The binder covers a surface of a Bacteroidota single-stranded DNA-binding protein that is built mostly from β-strands, where arginines surround a patch of aliphatic and aromatic side chains. No binding measurements enter this account, and every structure and outcome is a computed prediction.

Target sequence: MKTLNNTVRLIGNLGFDPEVREIAKGRKVARISVATNESYTNAAGEKVTDTQWHTVVAWGRIADQVEMMLSKGSPVMVEGRLVHRSYAGKDGVKRHITEVVLSDFKVIAFNKRDEQAEARTAA

Starting binder sequence: DEAEELMGIIYDFVFGEAEPSERAARLIERFVERLEERGLDLTEEGARELLRENPELFREVREALQ

Predicted structure:
């Protein structure tokens, strides 16, 4: 049974084509990088856009959908879990990674249209 | 938990610098095969369910990678 104590939703664009790897015959995992943009006005009154990059990992059958439906630049809404983990590499150095484990996604192009349509109406 | 750790091990096997032994690779393949036999997807949920039924499998994979 899933709880909602750890749920992430991101809307953005892929920075690259999905990295797809085969784990076993016919079983794939996909890794994508999603860019999110947040605009705000800083203390000096300047408009600033903050872009953050999020690693999203697609396990299981959804990895096939990611490979088939997404490519560099694709506008996407992703939903999943935030995962922080550490591991020791072969050099013995402990490393930390943060990823979103994908539960669902949708290809969206409507954010640009909705913003443009809303701005024209408001104008 | 053990399912999250197992998925991380598989992740490093596929994307990372980890140099898997032949035994570790076979255990991962067998793990995937058992998921398919149970109709479980290769996800954290699927892994958690399989490990609940087969707790020794996680230890075997972890030890093979150490």
């Amino acid at each position: 049974m899933k709880t909602l104590n750890n749920t992430v939703r991101l809307i953005g664009n892929l920075g690259f084509d999905p990295e797809v790897r085969e784990i076993a015959k016919g079983r794939k995992v996909a890794r994508i990088s999603v860019a999110t943009n947040e605009s705000y006005t800083n203390a000096a009154g300047e408009k600033v856009t903050d872009t953050q990059w999020h690693t999203v990992v697609a396990w299981g059958r959804i990895a096939d959908q990611v490979e088939m439906m997404l490519s560099k630049g694709s506008p996407v809404m992703v939903e999943g879990r935030l995962v922080h983990r550490s591991y020791a590499g072969k050099d013995g150095v402990k490393r930390h990674i943060t990823e979103v484990v994908l539960s669902d996604f949708k290809v969206i192009a409507f954010n640009k249209r909705d913003e443009q349509a809303e701005a024209r109406t408001a104008a | 938990d053990e399912a999250e750790e197992l998925m991380g091990i598989i992740y490093d096997f596929v994307f990372g610098e980890a140099e898997p032994s032949e035994r570790a690779a076979r255990l991962i393949e067998r793990f995937v095969e058992r998921l398919e036999e149970r109709g479980l997807d290769l996800t954290e949920e699927g892994a958690r369910e399989l490990l609940r039924e087969n707790p020794e499998l996680f230890r075997e994979v972890r030890e093979a990678l150490q």

At the start, the binder's first helix lays M7, I10, Y11, V14 and F15 across the target face bearing I23, V29, R31, V57 and W59. Its second helix meets target A24 and R27, and the following loop runs along target W59, G60 and R61. Each trial makes one or more swaps in the incumbent, the best binder so far, and is compared with it.

The first trial, E4W, is predicted to be harmless but no better, and is not kept. The binder gives up a salt bridge to target R81, and the indole rests against target V83 and R85 instead. The new packing may roughly offset the lost charge pair.

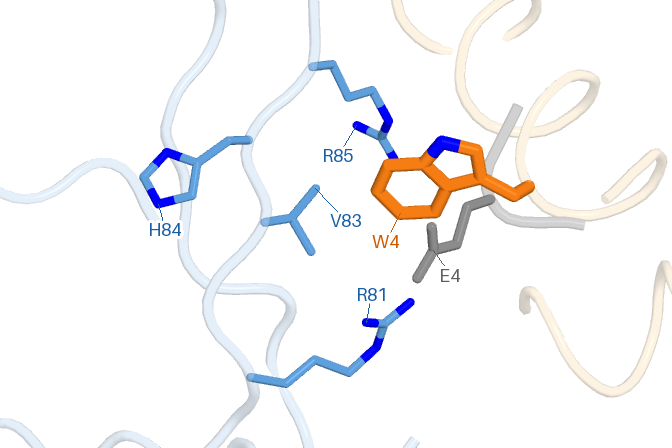
E4W, with the old side chain in gray, the new one in orange and target R81, V83, H84 and R85 in blue. Dashes in these pictures mark polar contacts in a single prediction; the description keeps to bonds found in a majority of the models.

E44D, in the third helix, ranks lower. The glutamate pairs with target R81, whereas aspartate, one methylene shorter, only grazes target R85. Binder E4 also loses its bridge to R81, and binder I10 and Y11 lose contact with target I23 and R85, respectively. Reach appears to matter here.

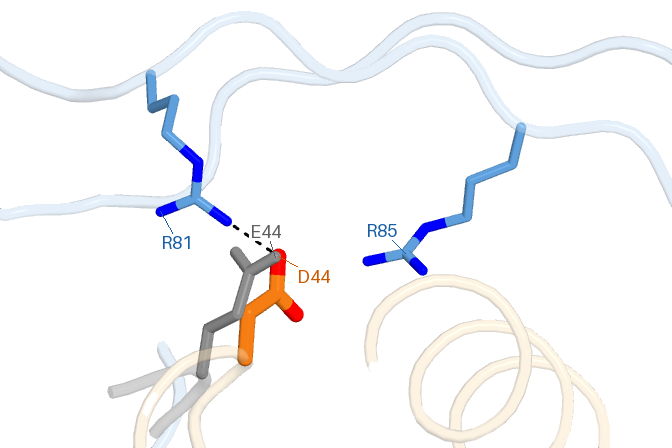
E44D beside target R81 and R85.

E4R is predicted to boost binding and becomes the incumbent. The local contact does not explain this, since a salt bridge to target R81 gives way to two neighboring positive charges. Binder E45 gains a bridge to R81, however, which may compensate.

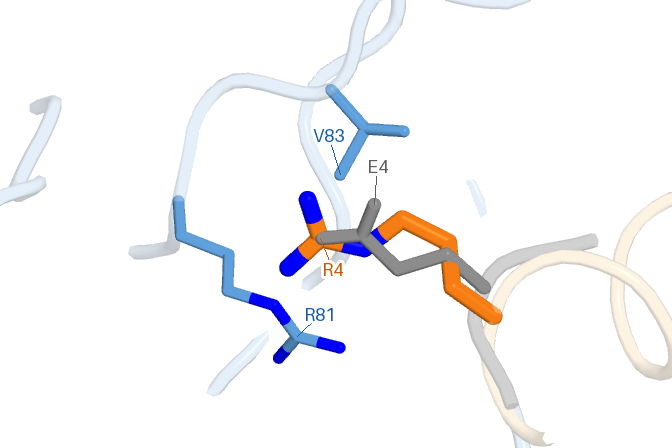
E4R with target R81 and V83.

E17Y+L65A ranks higher, and both swaps are carried forward. In the loop after the first helix, E17 only brushes target K90, while tyrosine hydrogen-bonds to target R31. Position 65, in the fourth helix, stays clear of lasting contact with either side chain. The new bond is a plausible cause, but the two effects cannot be separated.

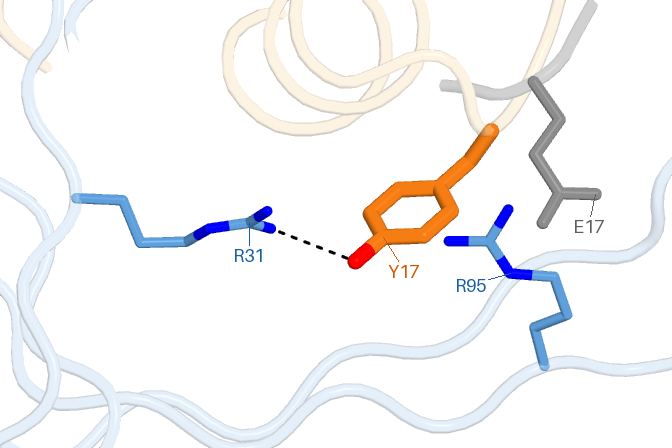
E17Y with target R31 and R95.

The next trial, Y17H+L42M, is predicted to be helpful and supplies a new incumbent. Histidine exchanges the bond to target R31 for contact with the ring of target Y87. In the other interface loop, methionine keeps leucine's contact with target I23 and its backbone hydrogen bond to target G60. Either swap could be responsible.

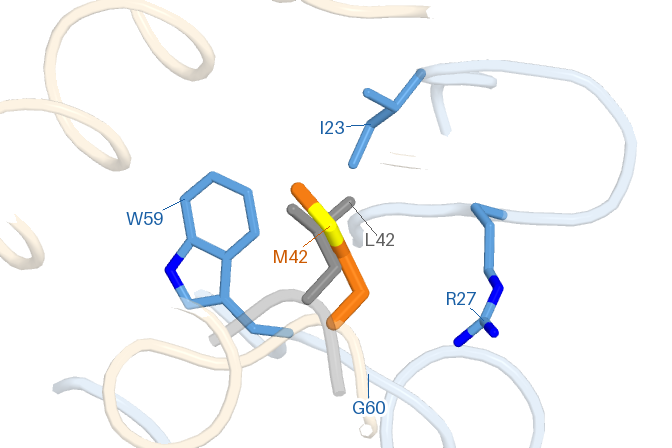
L42M among target I23, R27, W59 and G60.

H17R+D41E is predicted to diminish binding sharply. Binder R17 still touches target Y87 and pairs with target E99, but brings positive charge near target R31 and R85. Binder E41 gains a salt bridge to target R61 while leaving G60, and binder V14 loses target I23. Repulsion and altered packing may outweigh the two new bridges.

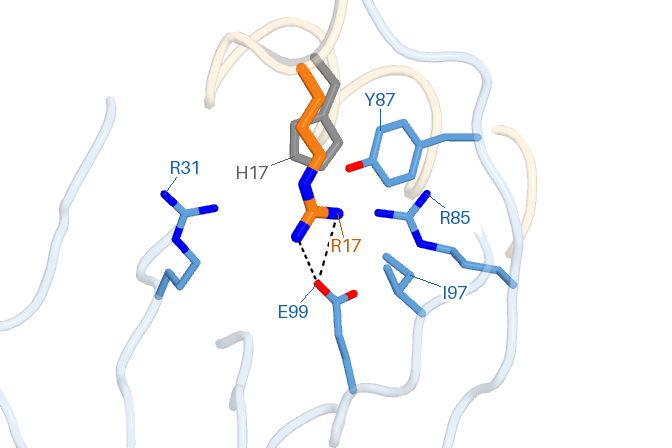
H17R with target R31, R85, Y87, I97 and E99.

With P20A, the design ranks lower. Neither side chain at this loop position engages the target consistently, and binder V14 even gains a backbone hydrogen bond to target R21. The contacts do not account for the loss, though proline may help by stiffening the loop.

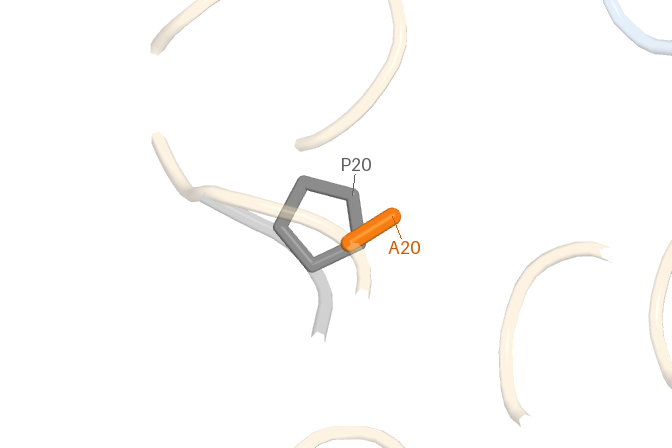
P20A, with no target residue near enough to be drawn.

M7Q+F15L+I28L ranks far lower, and the complex can no longer be modelled reliably. In the incumbent, M7 lies against target W59, F15 covers target R21, V29 and R31, and I28 in the second helix skims target I23. Losing a nonpolar side chain and an aromatic ring together could undermine the interface, although no single swap can be blamed.

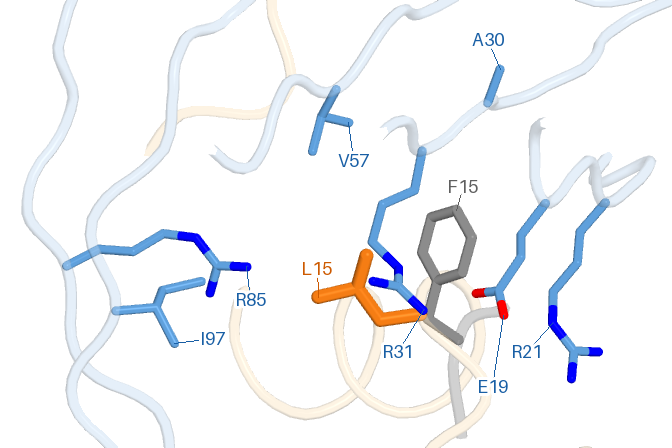
F15L with target E19, R21, A30, R31, V57, R85 and I97.

F15Q alone is predicted to be very harmful, again leaving the binder's placement uncertain. A flexible, polar amide is probably a poor substitute for a flat ring lying against target V29 and the long side chains of R21 and R31.

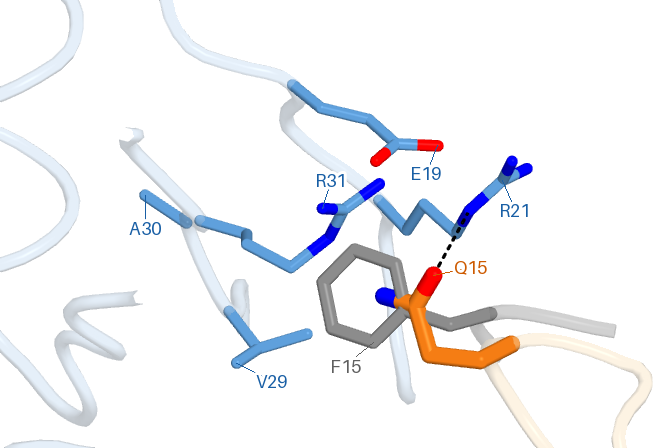
F15Q with target E19, R21, V29, A30 and R31.

For Y11P+H17F, the ranking falls steeply and no dependable binding mode emerges. Binder Y11 normally hydrogen-bonds to target R31 and E99 and also sits against V57 and W59. Proline removes both ring and hydroxyl and tends to break helices. It is the likelier culprit, but the replacement of H17 beside target Y87 is not tested separately.

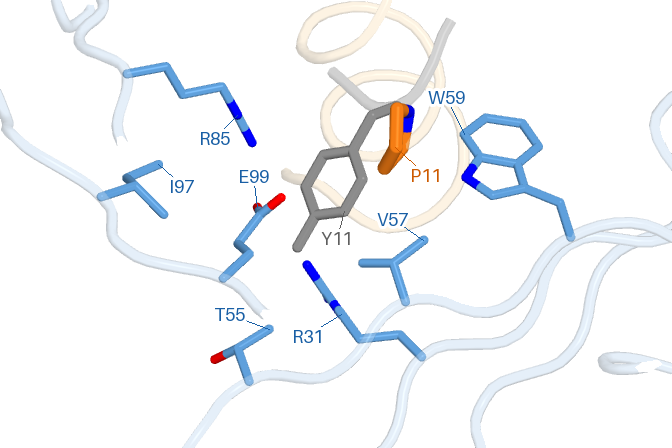
Y11P with target R31, T55, V57, W59, R85, I97 and E99.

V14A leaves the ranking about level and is not adopted. Alanine loses valine's contacts with target I23 and V29, but stays against R21 and adds a backbone hydrogen bond to it. Binder L40 gains a backbone bond to target R27, and binder M42 reaches target R27 and K28. These gains may balance the lost bulk.

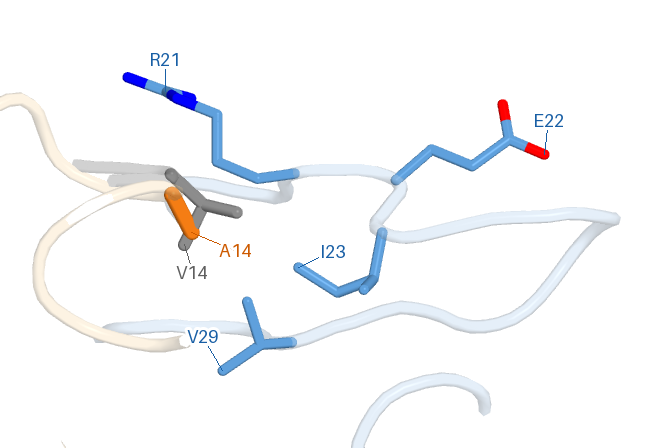
V14A with target R21, E22, I23 and V29.

F15Y is predicted to diminish binding greatly, despite adding only a hydroxyl. The ring keeps target R31 but leaves R21 and V29 for I97 and E99, hydrogen-bonding to the latter. As with glutamine, a polar group seems ill suited to the site that phenylalanine fills.

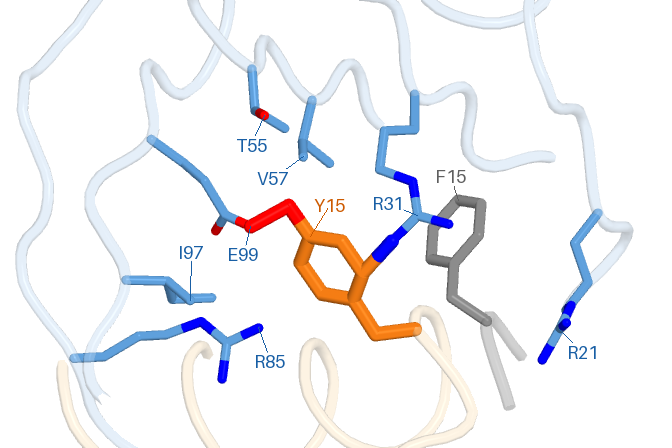
F15Y with target R21, R31, T55, V57, R85, I97 and E99.

On its own, D41E ranks lower. The longer acid keeps the hydrogen bond to the backbone of target R61 and adds a salt bridge to its side chain, but loses contact with target G60. The close fit of aspartate may be worth more than the charge pair. The drop is smaller than for H17R+D41E, suggesting that H17R does harm of its own there.

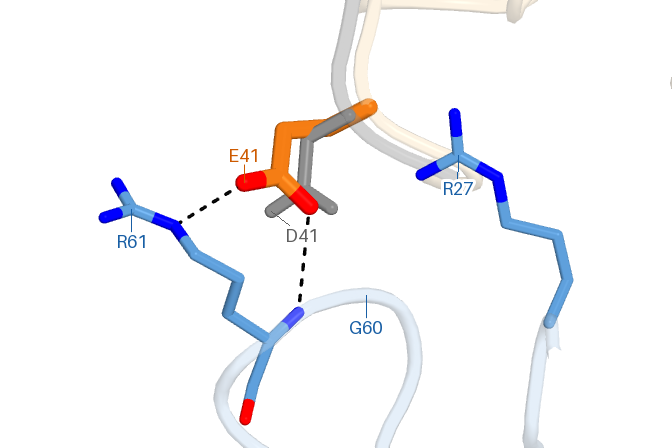
D41E with target R27, G60 and R61.

Y11D+D12P is predicted to be severely harmful, and the model finds no convincing arrangement of the two chains. The pair removes the tyrosine's network along with binder D12, which bridges to target R85 and touches Y87. An acid near target E99 and a proline within the helix could both contribute.

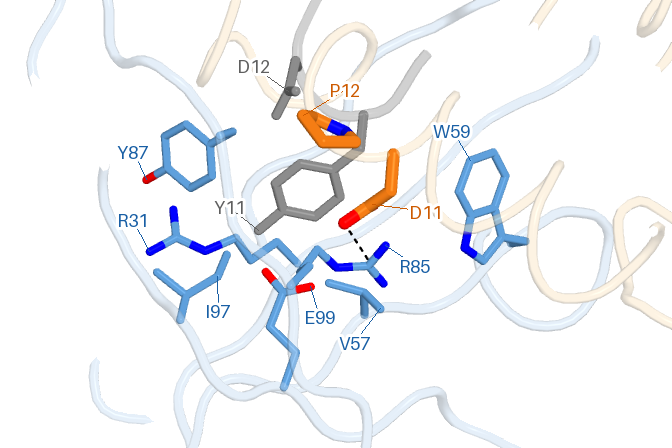
Y11D+D12P with target R31, V57, W59, R85, Y87, I97 and E99.

V32W, in the second helix, ranks much lower. Valine fits against target A24 and R27, while tryptophan contacts I23 and R27, and binder I10 loses its hold on I23. The indole is probably too large and displaces existing packing.

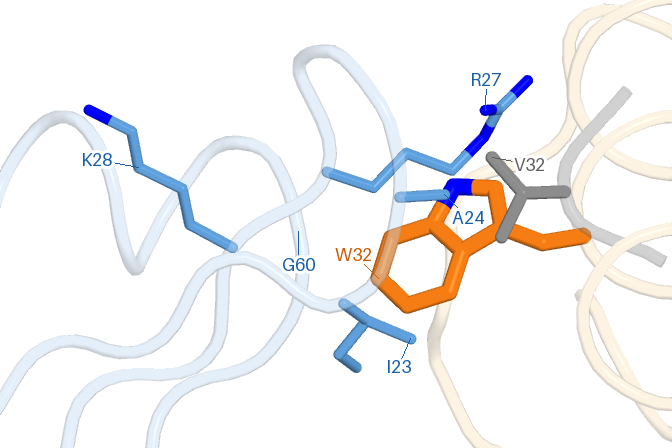
V32W with target I23, A24, R27, K28 and G60.

V14A+E36D+M42L is predicted to boost binding, and all three swaps enter the incumbent. Binder A14 again forms its backbone bond to target R21, and D36 preserves the second helix's salt bridge to target R27. The restored L42 touches target W59 as well as I23 and retains the backbone bond to G60. Because V14A alone is neutral, the gain probably involves the other swaps or their combination.

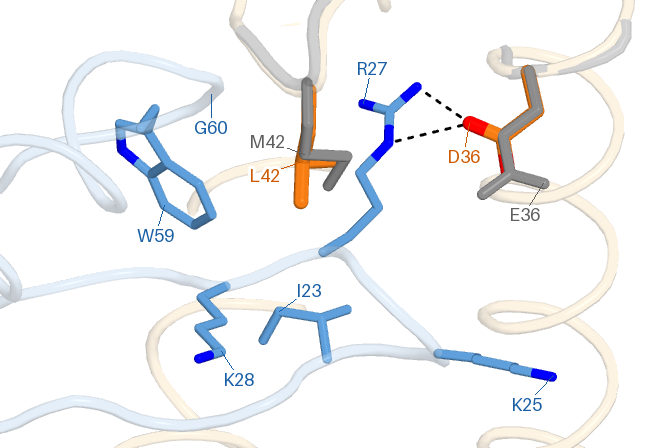
E36D+M42L with target I23, K25, R27, K28, W59 and G60.

F15E+H17K ranks far below that design. Binder E15 forms salt bridges to target R21 and R31, but loses V29 and approaches the acidic target E19. Binder K17 keeps target Y87, loses I97 and sits near the positive R85. Binder Y11 also shifts and loses its bond to target E99. The new charge pairs seem unable to replace the ring's packing, though the lysine may share the blame.

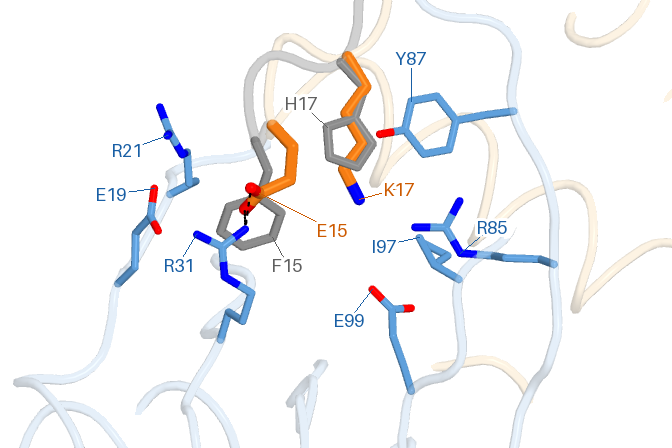
F15E+H17K with target E19, R21, R31, R85, Y87, I97 and E99.

The best design overall comes from the V14A+E36D+M42L trial and differs from the start by E4R+V14A+E17H+E36D+L65A. It ranks far higher than the starting binder, and its interface is predicted with confidence.

Final binder sequence: DEARELMGIIYDFAFGHAEPSERAARLIERFVERLDERGLDLTEEGARELLRENPELFREVREAAQ

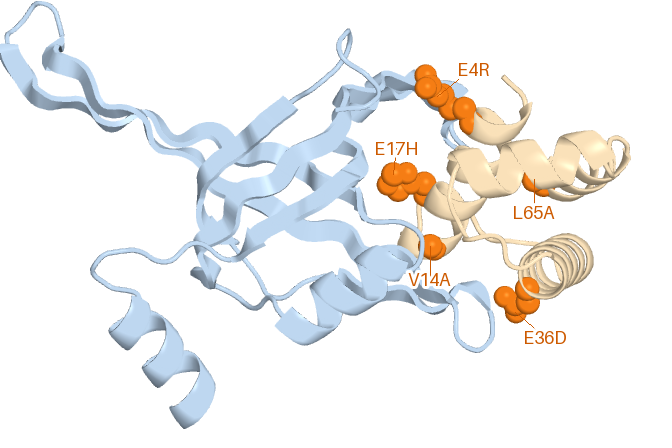
The final complex, with the target in pale blue, the binder in pale orange and side chains that differ from the start as orange spheres.

The predictions favor an aromatic core on the binder's first helix: phenylalanine at 15 against target R21, V29 and R31, and tyrosine at 11 bonded to target R31 and E99. Nonpolar M7, I10 and L42 accompany it around target I23 and W59. Position 14 tolerates alanine, position 32 prefers valine to tryptophan, and histidine suits position 17 beside target Y87. At the rim, the favored design places acids at 12, 36, 41 and 44 toward target R85 and R27, the R61 backbone and R81. Their length matters, with aspartate preferred at 41 and glutamate at 44, whereas position 4 needs no acid and does best with arginine among those tried.

The same predictions argue against polar groups at 15, prolines in the first helix and removal of P20, and probably against a positive charge at 17. Although this surface is rich in arginine, extra salt bridges are not predicted to pay when they cost close packing.